The target is a bacterial transposon-transfer assisting protein.

Target sequence: MGQFNFEETNLICCYRKKTRADTVAAITAALPHMETEIQELAERTAEKLKKLTEDEFAGLVFLPAEDME

Starting antibody Fv, with heavy (H:) and light (L:) chains each numbered sequentially: VH: QVQLVQSGAEVKKPGASVKVSCKGSGYTFTDQDIHWVRQAPGQRLEWIGEIDPGDGYTRYNQKFKGRVTLTVDISASTAYMELSSLRSEDTAVYYCAREDFYTYAFDIWGQGTLVTVSS VL: DVVMTQSPLSLPVTPGEPASISCRSSQSPSKGNFRSIVNWYLQKPGQSPQLLIYGVSNRFSGVPDRFSGSGSGTDFTLKISRVEAEDVGVYYCMQMLFLSYTFGQGTKVEIK

Predicted complex (target, then binder):
């Protein structure tokens, strides 16, 4: 069972770095440039990521179907 | 067994509001988002919005701008959809559905609630 | 403002024969960072929708292997290799794009 909904997963994939800490930093750095609607989603996604260990982050599995394009 | 059970059918006049409930059981209610979808007679399914029961975060289809409010009562494991300023074209079956965070699909649906808006 | 267009809208079939339903998205996934998912649902007469296929091609738990999904880009297909009487109902594709969730019109499958 994943810990993130579709929109949160999409946001993580968009800003993903090798580590959880760097991914959170990337999302946080991008916040001032996001539209207001997306900022709240990004803030809550970053907070949820902070609750993971690096091992849990590395093990996140995203649904791959659209990546087959 | 995982279930979503909705409140019963409603008949409303134009301009009124309706509040439909959706009680989840058989899983940890706060672990999954609840979506609302409607189906007018002879029409396609239409996404209304979603709520995260854990913190009440919501997103809405812009079409329902300002008329829909999604809420939860965590202690009752129940989500609510309130639609205001009803019009005859809001006559539809309203469904709640759970988003599964592995499939990103609606894996469990409520039985539907018919809302009829008539003069 | 994504539009999902299904074809055909009505599909009478003889039991035991194959069926094929196509679904096309009006929006190309040209934004390379965001993921898009297409799911398929069946709404049997008098019932709520049920999940058949998620993520374009994955059968949901308990769904018979006569159902298969495929597609890429803007074009997606659901196939039933041998239609059974219990397969009647309306089939919907649904696309989830970032911040945009859209169902197709539905394809009514019925026994002729």
């Amino acid at each position: 069972m994943g810990q993130f909904n579709f929109e949160e997963t999409n946001l993580i994939c968009c800003y993903r770095k090798k580590t959880r800490a760097d991914t959170v930093a990337a999302i946080t750095a991008a916040l001032p440039h996001m539209e207001t609607e997306i900022q709240e989603l990004a803030e809550r996604t970053a907070e949820k990521l902070k609750k993971l260990t690096e091992d849990e982050f590395a093990g996140l599995v995203f649904l791959p179907a659209e990546d087959m394009e | 067994q995982v279930q979503l059970v909705q409140s019963g059918a409603e008949v409303k006049k134009p301009g009124a509001s309706v509040k439909v409930s959706c009680k989840g059981s058989g899983y940890t209610f706060t672990d999954q988002d609840i979506h609302w979808v409607r189906q007018a007679p002879g029409q396609r399914l239409e996404w209304i919005g979603e709520i995260d029961p854990g913190d009440g975060y919501t997103r809405y289809n812009q079409k329902f701008k300002g008329r829909v409010t999604l809420t939860v009562d965590i202690s009752a494991s129940t989500a609510y959809m309130e639609l205001s300023s009803l019009r005859s074209e809001d006559t539809a079956v309203y469904y709640c559905a759970r988003e599964d965070f592995y499939t990103y699909a609606f894996d469990i649906w409520g039985q539907g609630t018919l809302v009829t808006v008539s003069s | 403002d994504v539009v999902m267009t299904q074809s055909p809208l009505s599909l009478p079939v003889t039991p035991g024969e194959p069926a094929s339903i196509s679904c096309r998205s009006s929006q190309s996934p040209s934004k390379g960072n965001f993921r898009s998912i297409v799911n398929w649902y069946l709404q049997k007469p008098g019932q709520s929708p049920q999940l058949l296929i998620y993520g374009v091609s994955n059968r949901f738990s308990g769904v018979p292997d006569r159902f298969s999904g495929s597609g890429s880009g803007t074009d997606f297909t659901l196939k039933i290799s041998r239609v059974e009487a219990e397969d009647v109902g309306v089939y919907y594709c649904m696309q989830m794009l970032f911040l945009s969730y859209t169902f197709g019109q539905g394809t009514k499958v019925e026994i002729k």

All structures and mutation effects here are computed predictions, not measurements.

Round 1 puts threonine in place of H:Glu50 and lysine in place of H:Arg59. The predicted effect is neutral, so the parent sequence, meaning the best design so far, stays as it is. Threonine removes a negative charge near target Glu7, and lysine keeps arginine's salt bridge to that residue. Relieving an apparent repulsion brings no net gain in this pairing.

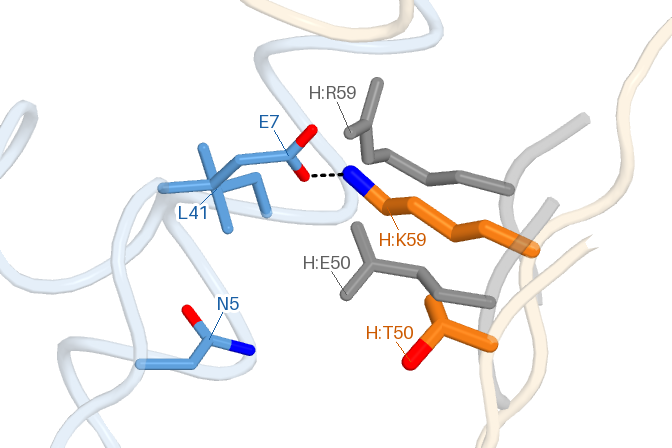
Threonine at H:50 and lysine at H:59 near target Asn5, Glu7 and Leu41, with old side chains gray, new ones orange and target residues blue. Each close-up shows one of several predicted models, with close polar atoms joined by dashes; the description keeps to bonds found in a majority of the models.

Round 2 tries leucine in place of L:Pro29 and glutamine in place of L:Asn33. The variant scores level with the parent sequence and is set aside. Proline only grazes target Glu69, and leucine finds no lasting partner. Glutamine rests against target Cys14 as asparagine does, so the longer amide appears to do the same job.

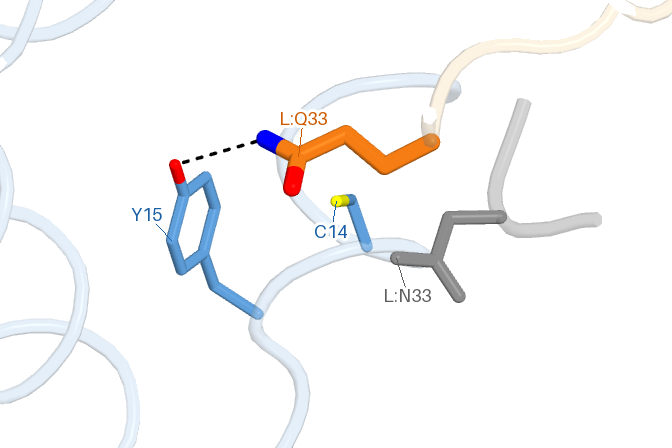
Glutamine in place of L:Asn33, beside target Cys14 and Tyr15.

Round 3 brings valine in place of H:Phe101 and methionine in place of the framework residue L:Tyr54. By the model, binding is about as likely as before, and neither is kept. The phenylalanine lies along target Gly2 through Asn5, whereas valine merely brushes Gln3 and Phe4. Methionine gives up tyrosine's contact with target Leu63. These aromatic contacts seem to contribute little.

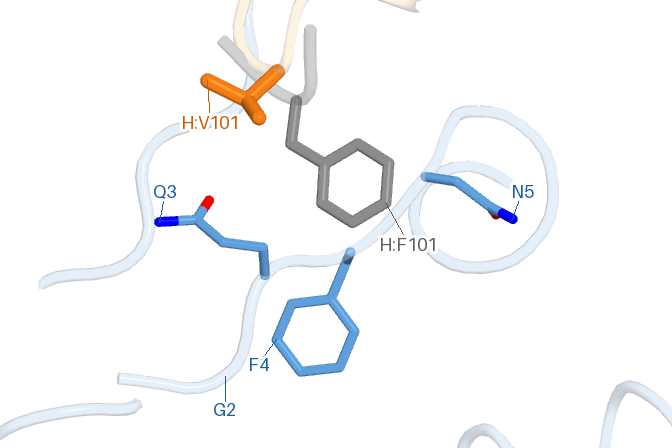
Valine in place of H:Phe101, with target Gly2, Gln3, Phe4 and Asn5.

Round 4 puts asparagine in place of H:Tyr102 and isoleucine in place of L:Phe98. The predicted effect is positive, and both enter the parent sequence. In CDR-H3, asparagine drops tyrosine's faint contacts with target Gly2 and Leu63. In CDR-L3, phenylalanine meets target Glu7, Asn10, Ile38 and Leu41, while isoleucine retains only Glu7 and Leu41. A smaller side chain may fit more easily, but the contacts do not explain the gain, and neither mutation can claim it alone.

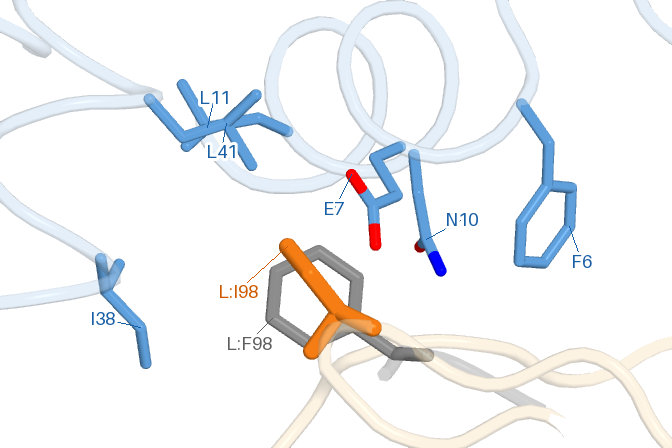
Isoleucine in place of L:Phe98, among target Glu7, Asn10, Ile38 and Leu41.

Round 5 uses phenylalanine in place of both H:Tyr104 and L:Tyr101. This design scores above the parent sequence and replaces it. Losing the hydroxyls costs hydrogen bonds to target Thr9 and Glu7, respectively. Yet the heavy-chain ring still covers target Asn5, Phe6, Thr9 and Leu63 and adds Pro64, while the light-chain ring touches Phe6 as well as Glu7. Taken together, the mutations suggest that the surroundings of target Phe6 suit nonpolar rings, which cost less to strip of water.

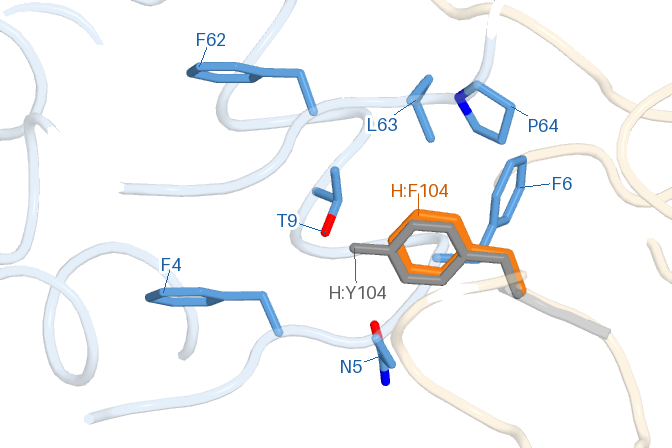
Phenylalanine in place of H:Tyr104, with target Asn5, Phe6, Thr9, Leu63 and Pro64.

Round 6 tests asparagine in place of H:Asp33. The model makes this variant less likely to bind, and it is dropped. The CDR-H1 aspartate hydrogen-bonds to target Asn5, but asparagine hardly reaches it. Since the two side chains are nearly the same size, the lost bond is the probable cause.

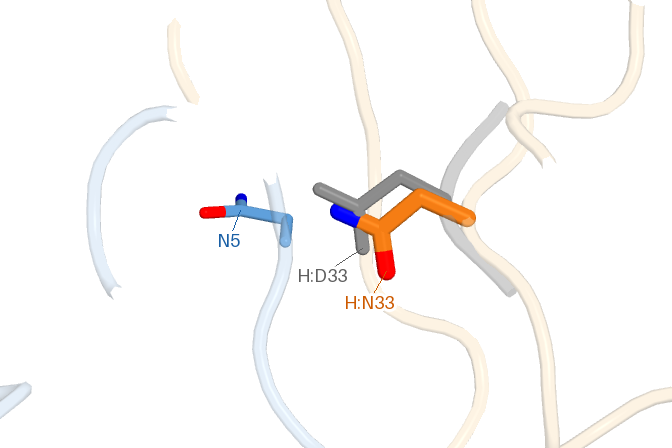
Asparagine in place of H:Asp33, next to target Asn5.

Round 7, with threonine in place of L:Ile37, scores about the same as the parent sequence, which stands. Both branched side chains sit against target Phe6, so some polarity seems tolerable here. Nearby, L:Ile98 gains contact with target Asn10, while L:Phe101 loses Phe6.

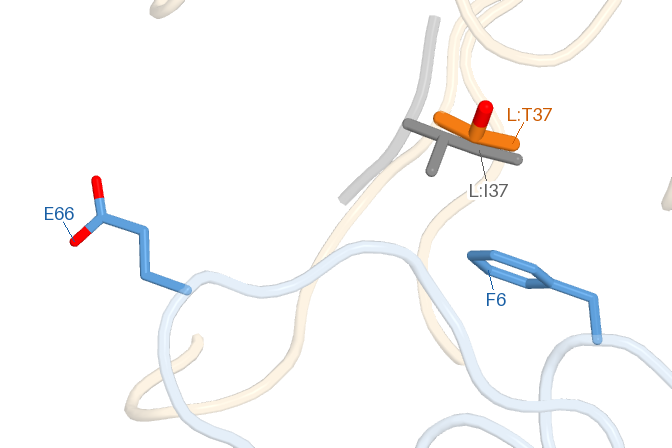
Threonine in place of L:Ile37, with target Phe6 and Glu66.

Round 8 combines arginine in place of H:Glu50 with threonine in place of H:Glu99. The predicted effect is negative, so both glutamates stay. Arginine turns a like-charge pairing with target Glu7 into a salt bridge. Threonine, however, loses glutamate's contact with target Asn5 and its hydrogen bond to the Phe6 backbone, and the bond from H:Asp33 to Asn5 also disappears. That polar network plausibly matters more than the new bridge.

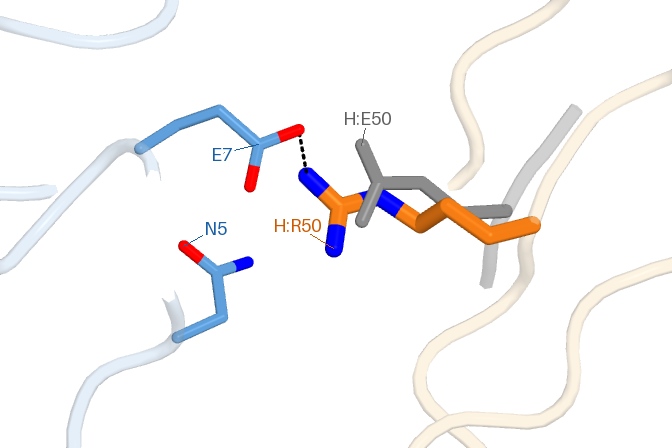
Arginine in place of H:Glu50, near target Asn5 and Glu7.

Round 9 has threonine in place of H:Asp33 and glutamine in place of H:Asp55. The prediction is essentially unchanged, and neither carries forward. Unlike asparagine, threonine preserves the hydrogen bond to target Asn5, suggesting that the bond matters more than the charge. Glutamine trades a salt bridge with target Arg44 for contact with Lys48 and a hydrogen bond to Lys51, and H:Asp52 also lets go of Arg44.

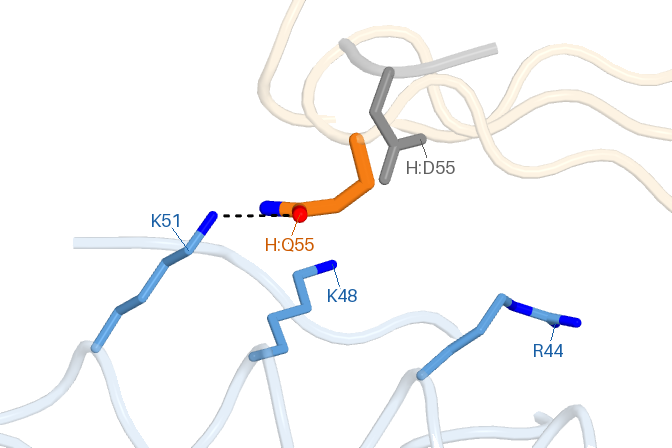
Glutamine in place of H:Asp55, with target Arg44, Lys48 and Lys51.

Round 10 puts serine in place of L:Leu97. By the model, this design is more likely to bind, and it becomes the parent sequence. Either residue only skims target Phe6, but L:Phe34 now reaches target Tyr15 and L:Ile98 reaches Asn10. The benefit is probably indirect, with the small side chain letting the light-chain loops settle against the target helix.

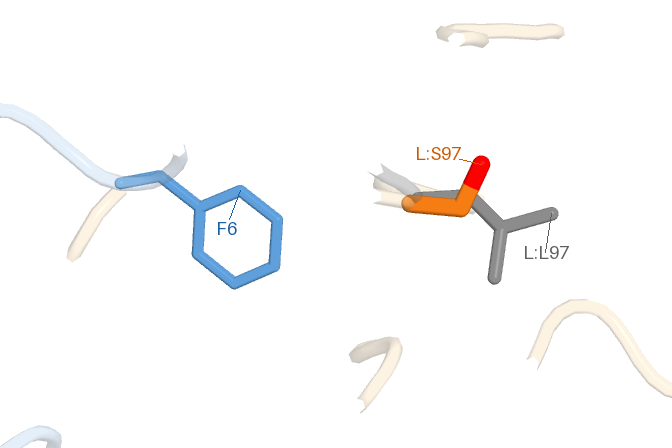
Serine in place of L:Leu97, near target Phe6.

Round 11 tries glutamate in place of L:Gly55 and arginine in place of L:Ser57. The predicted effect is neutral, and the pair is left behind. The original CDR-L2 residues only graze target Glu66, and neither replacement holds a contact. Even arginine, complementary in charge, forms no salt bridge.

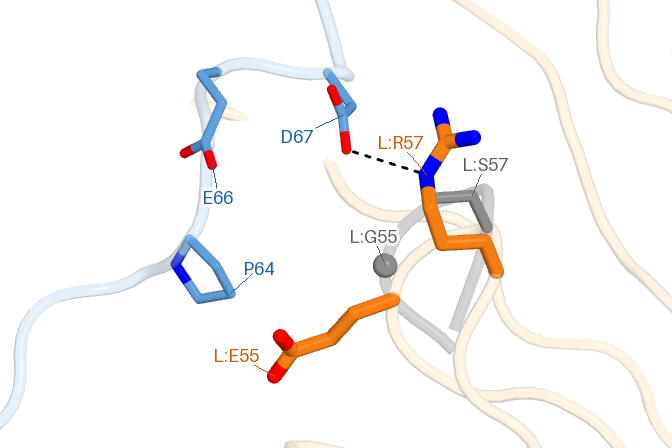
Glutamate at L:55 and arginine at L:57, with target Pro64, Glu66 and Asp67.

Round 12 introduces glutamate in place of H:Tyr57 and glutamine in place of L:Ser97. The variant scores below the parent sequence and is discarded. Glutamate lies against target Arg44 as tyrosine does, without making a salt bridge. Glutamine, like serine, scarcely meets target Phe6, but L:Phe34 loses Tyr15. This fits a preference for a small residue at L:97, although removing the tyrosine ring may also contribute.

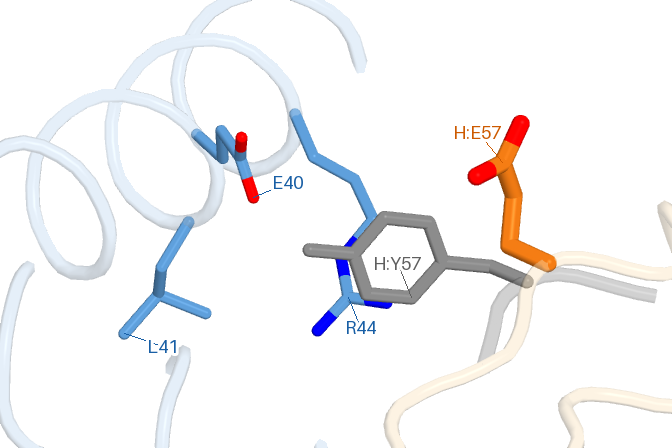
Glutamate in place of H:Tyr57, beside target Glu40, Leu41 and Arg44.

Round 13 sets tyrosine in place of L:Lys31. Predicted binding is no more or less likely, so lysine remains. Its salt bridge to target Glu35 becomes a hydrogen bond from tyrosine, which suggests that this CDR-L1 position does not require a positive charge.

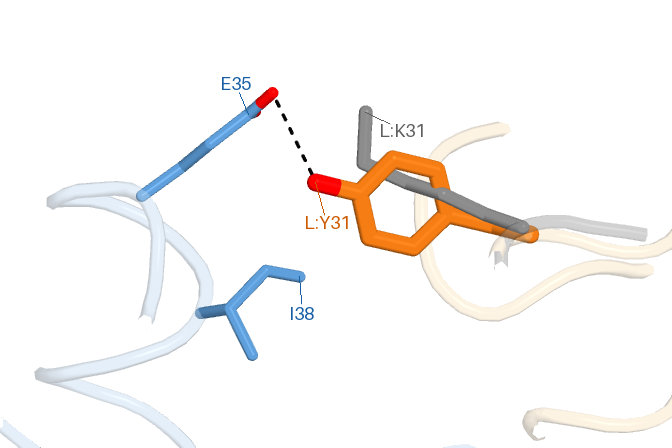
Tyrosine in place of L:Lys31, with target Glu35 and Ile38.

Round 14 pairs aspartate in place of H:Asn102 with glutamine in place of H:Thr103. It scores on a par with the parent sequence and is not adopted. Neither CDR-H3 position engages the target consistently before or after, which probably explains the tolerance.

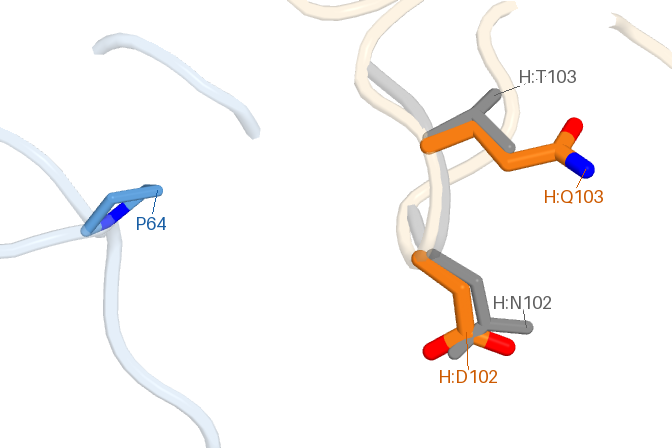
Aspartate at H:102 and glutamine at H:103, with target Pro64.

Round 15 puts serine in place of H:Asp55 and isoleucine in place of L:Phe34. The predicted effect is strongly negative, and both are rejected. Serine reduces the salt bridge with target Arg44 to a hydrogen bond. The phenylalanine spans target Asn10, Leu11, Cys14, Tyr15 and Ile38, whereas isoleucine reaches only Cys14, and L:Ile98 loses Asn10 too. Given the tolerance of glutamine at H:55, the missing ring is the likelier cause, though the mutations are not tested separately.

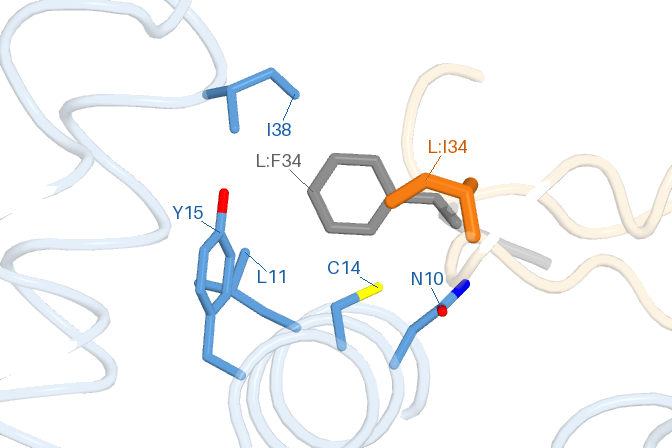
Isoleucine in place of L:Phe34, with target Asn10, Leu11, Cys14, Tyr15 and Ile38.

Round 16 tests glutamate in place of L:Lys31 and phenylalanine in place of L:Leu99. The design scores about even with the parent sequence, which is retained. Glutamate abandons the salt bridge to target Glu35. Phenylalanine touches target Glu35 and Ile38, where leucine touches Glu37 and Ile38. Neighboring residues both gain and lose contacts, and the shifts may cancel.

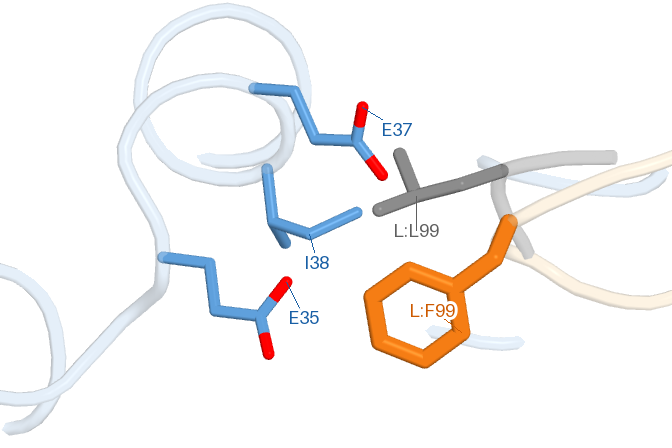
Phenylalanine in place of L:Leu99, near target Glu35, Glu37 and Ile38.

Round 17 again has phenylalanine in place of L:Leu99, now with glutamate in place of H:Asp55. The predicted effect is neutral, and neither is kept. The ring retains only target Ile38 from leucine's contacts. The salt bridge from H:55 moves from target Arg44 to Lys51, and that from H:Asp52 moves to Lys48. This basic helix face appears to offer interchangeable partners.

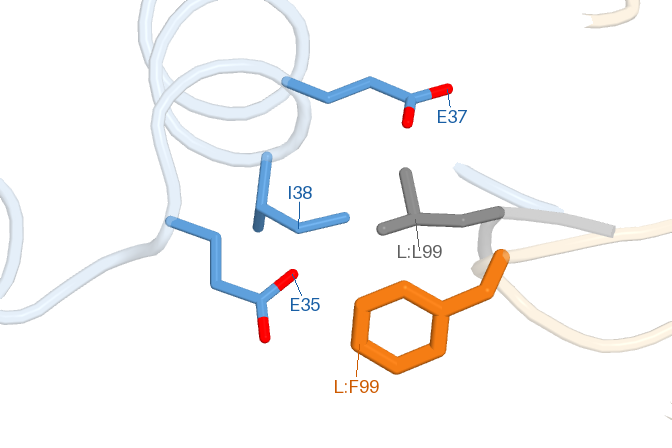
Phenylalanine at L:99 in place of leucine, with target Glu35, Glu37 and Ile38.

The best design is the parent sequence from round 10, which scores far above the start and has a confidently predicted interface. It carries the new residues H:Asn102, H:Phe104, L:Ser97, L:Ile98 and L:Phe101.

Final sequence: VH: QVQLVQSGAEVKKPGASVKVSCKGSGYTFTDQDIHWVRQAPGQRLEWIGEIDPGDGYTRYNQKFKGRVTLTVDISASTAYMELSSLRSEDTAVYYCAREDFNTFAFDIWGQGTLVTVSS VL: DVVMTQSPLSLPVTPGEPASISCRSSQSPSKGNFRSIVNWYLQKPGQSPQLLIYGVSNRFSGVPDRFSGSGSGTDFTLKISRVEAEDVGVYYCMQMSILSFTFGQGTKVEIK

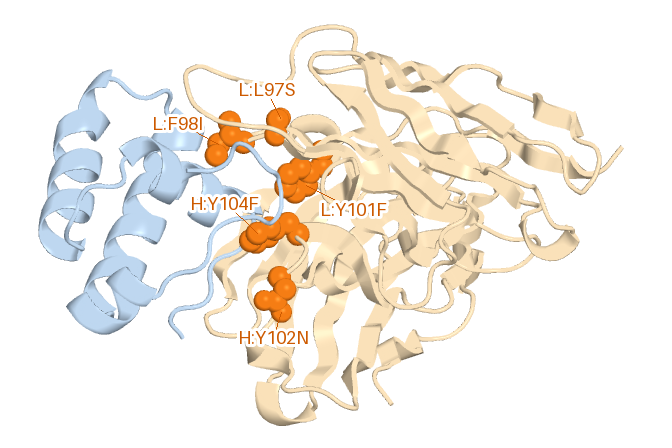
The final complex, with the target pale blue, the binder pale orange and side chains that differ from the start as orange spheres.

The predictions favor a binder with nonpolar packing around target Phe6 and the adjoining helices. That means a broad aromatic side chain at L:34, facing target Asn10 to Tyr15, and phenylalanines over tyrosines at H:104 and L:101, judged as a pair. They also favor a small residue such as serine at L:97, and isoleucine at L:98 together with asparagine at H:102.

On the polar side, they favor a hydrogen bond from H:33 to target Asn5, supplied by aspartate or threonine, and glutamate at H:99 to reach the target's Phe6 backbone. Acids at H:52 and H:55 suit the target's Arg44, Lys48 and Lys51, though the exact pairing is flexible, and a basic residue at H:59 complements target Glu7.

The changes to avoid are those that accompany poorer predictions: removing the ring at L:34 or possibly H:57, enlarging L:97, and disturbing the hydrogen bonds around target Asn5 and Phe6, even in exchange for a new salt bridge.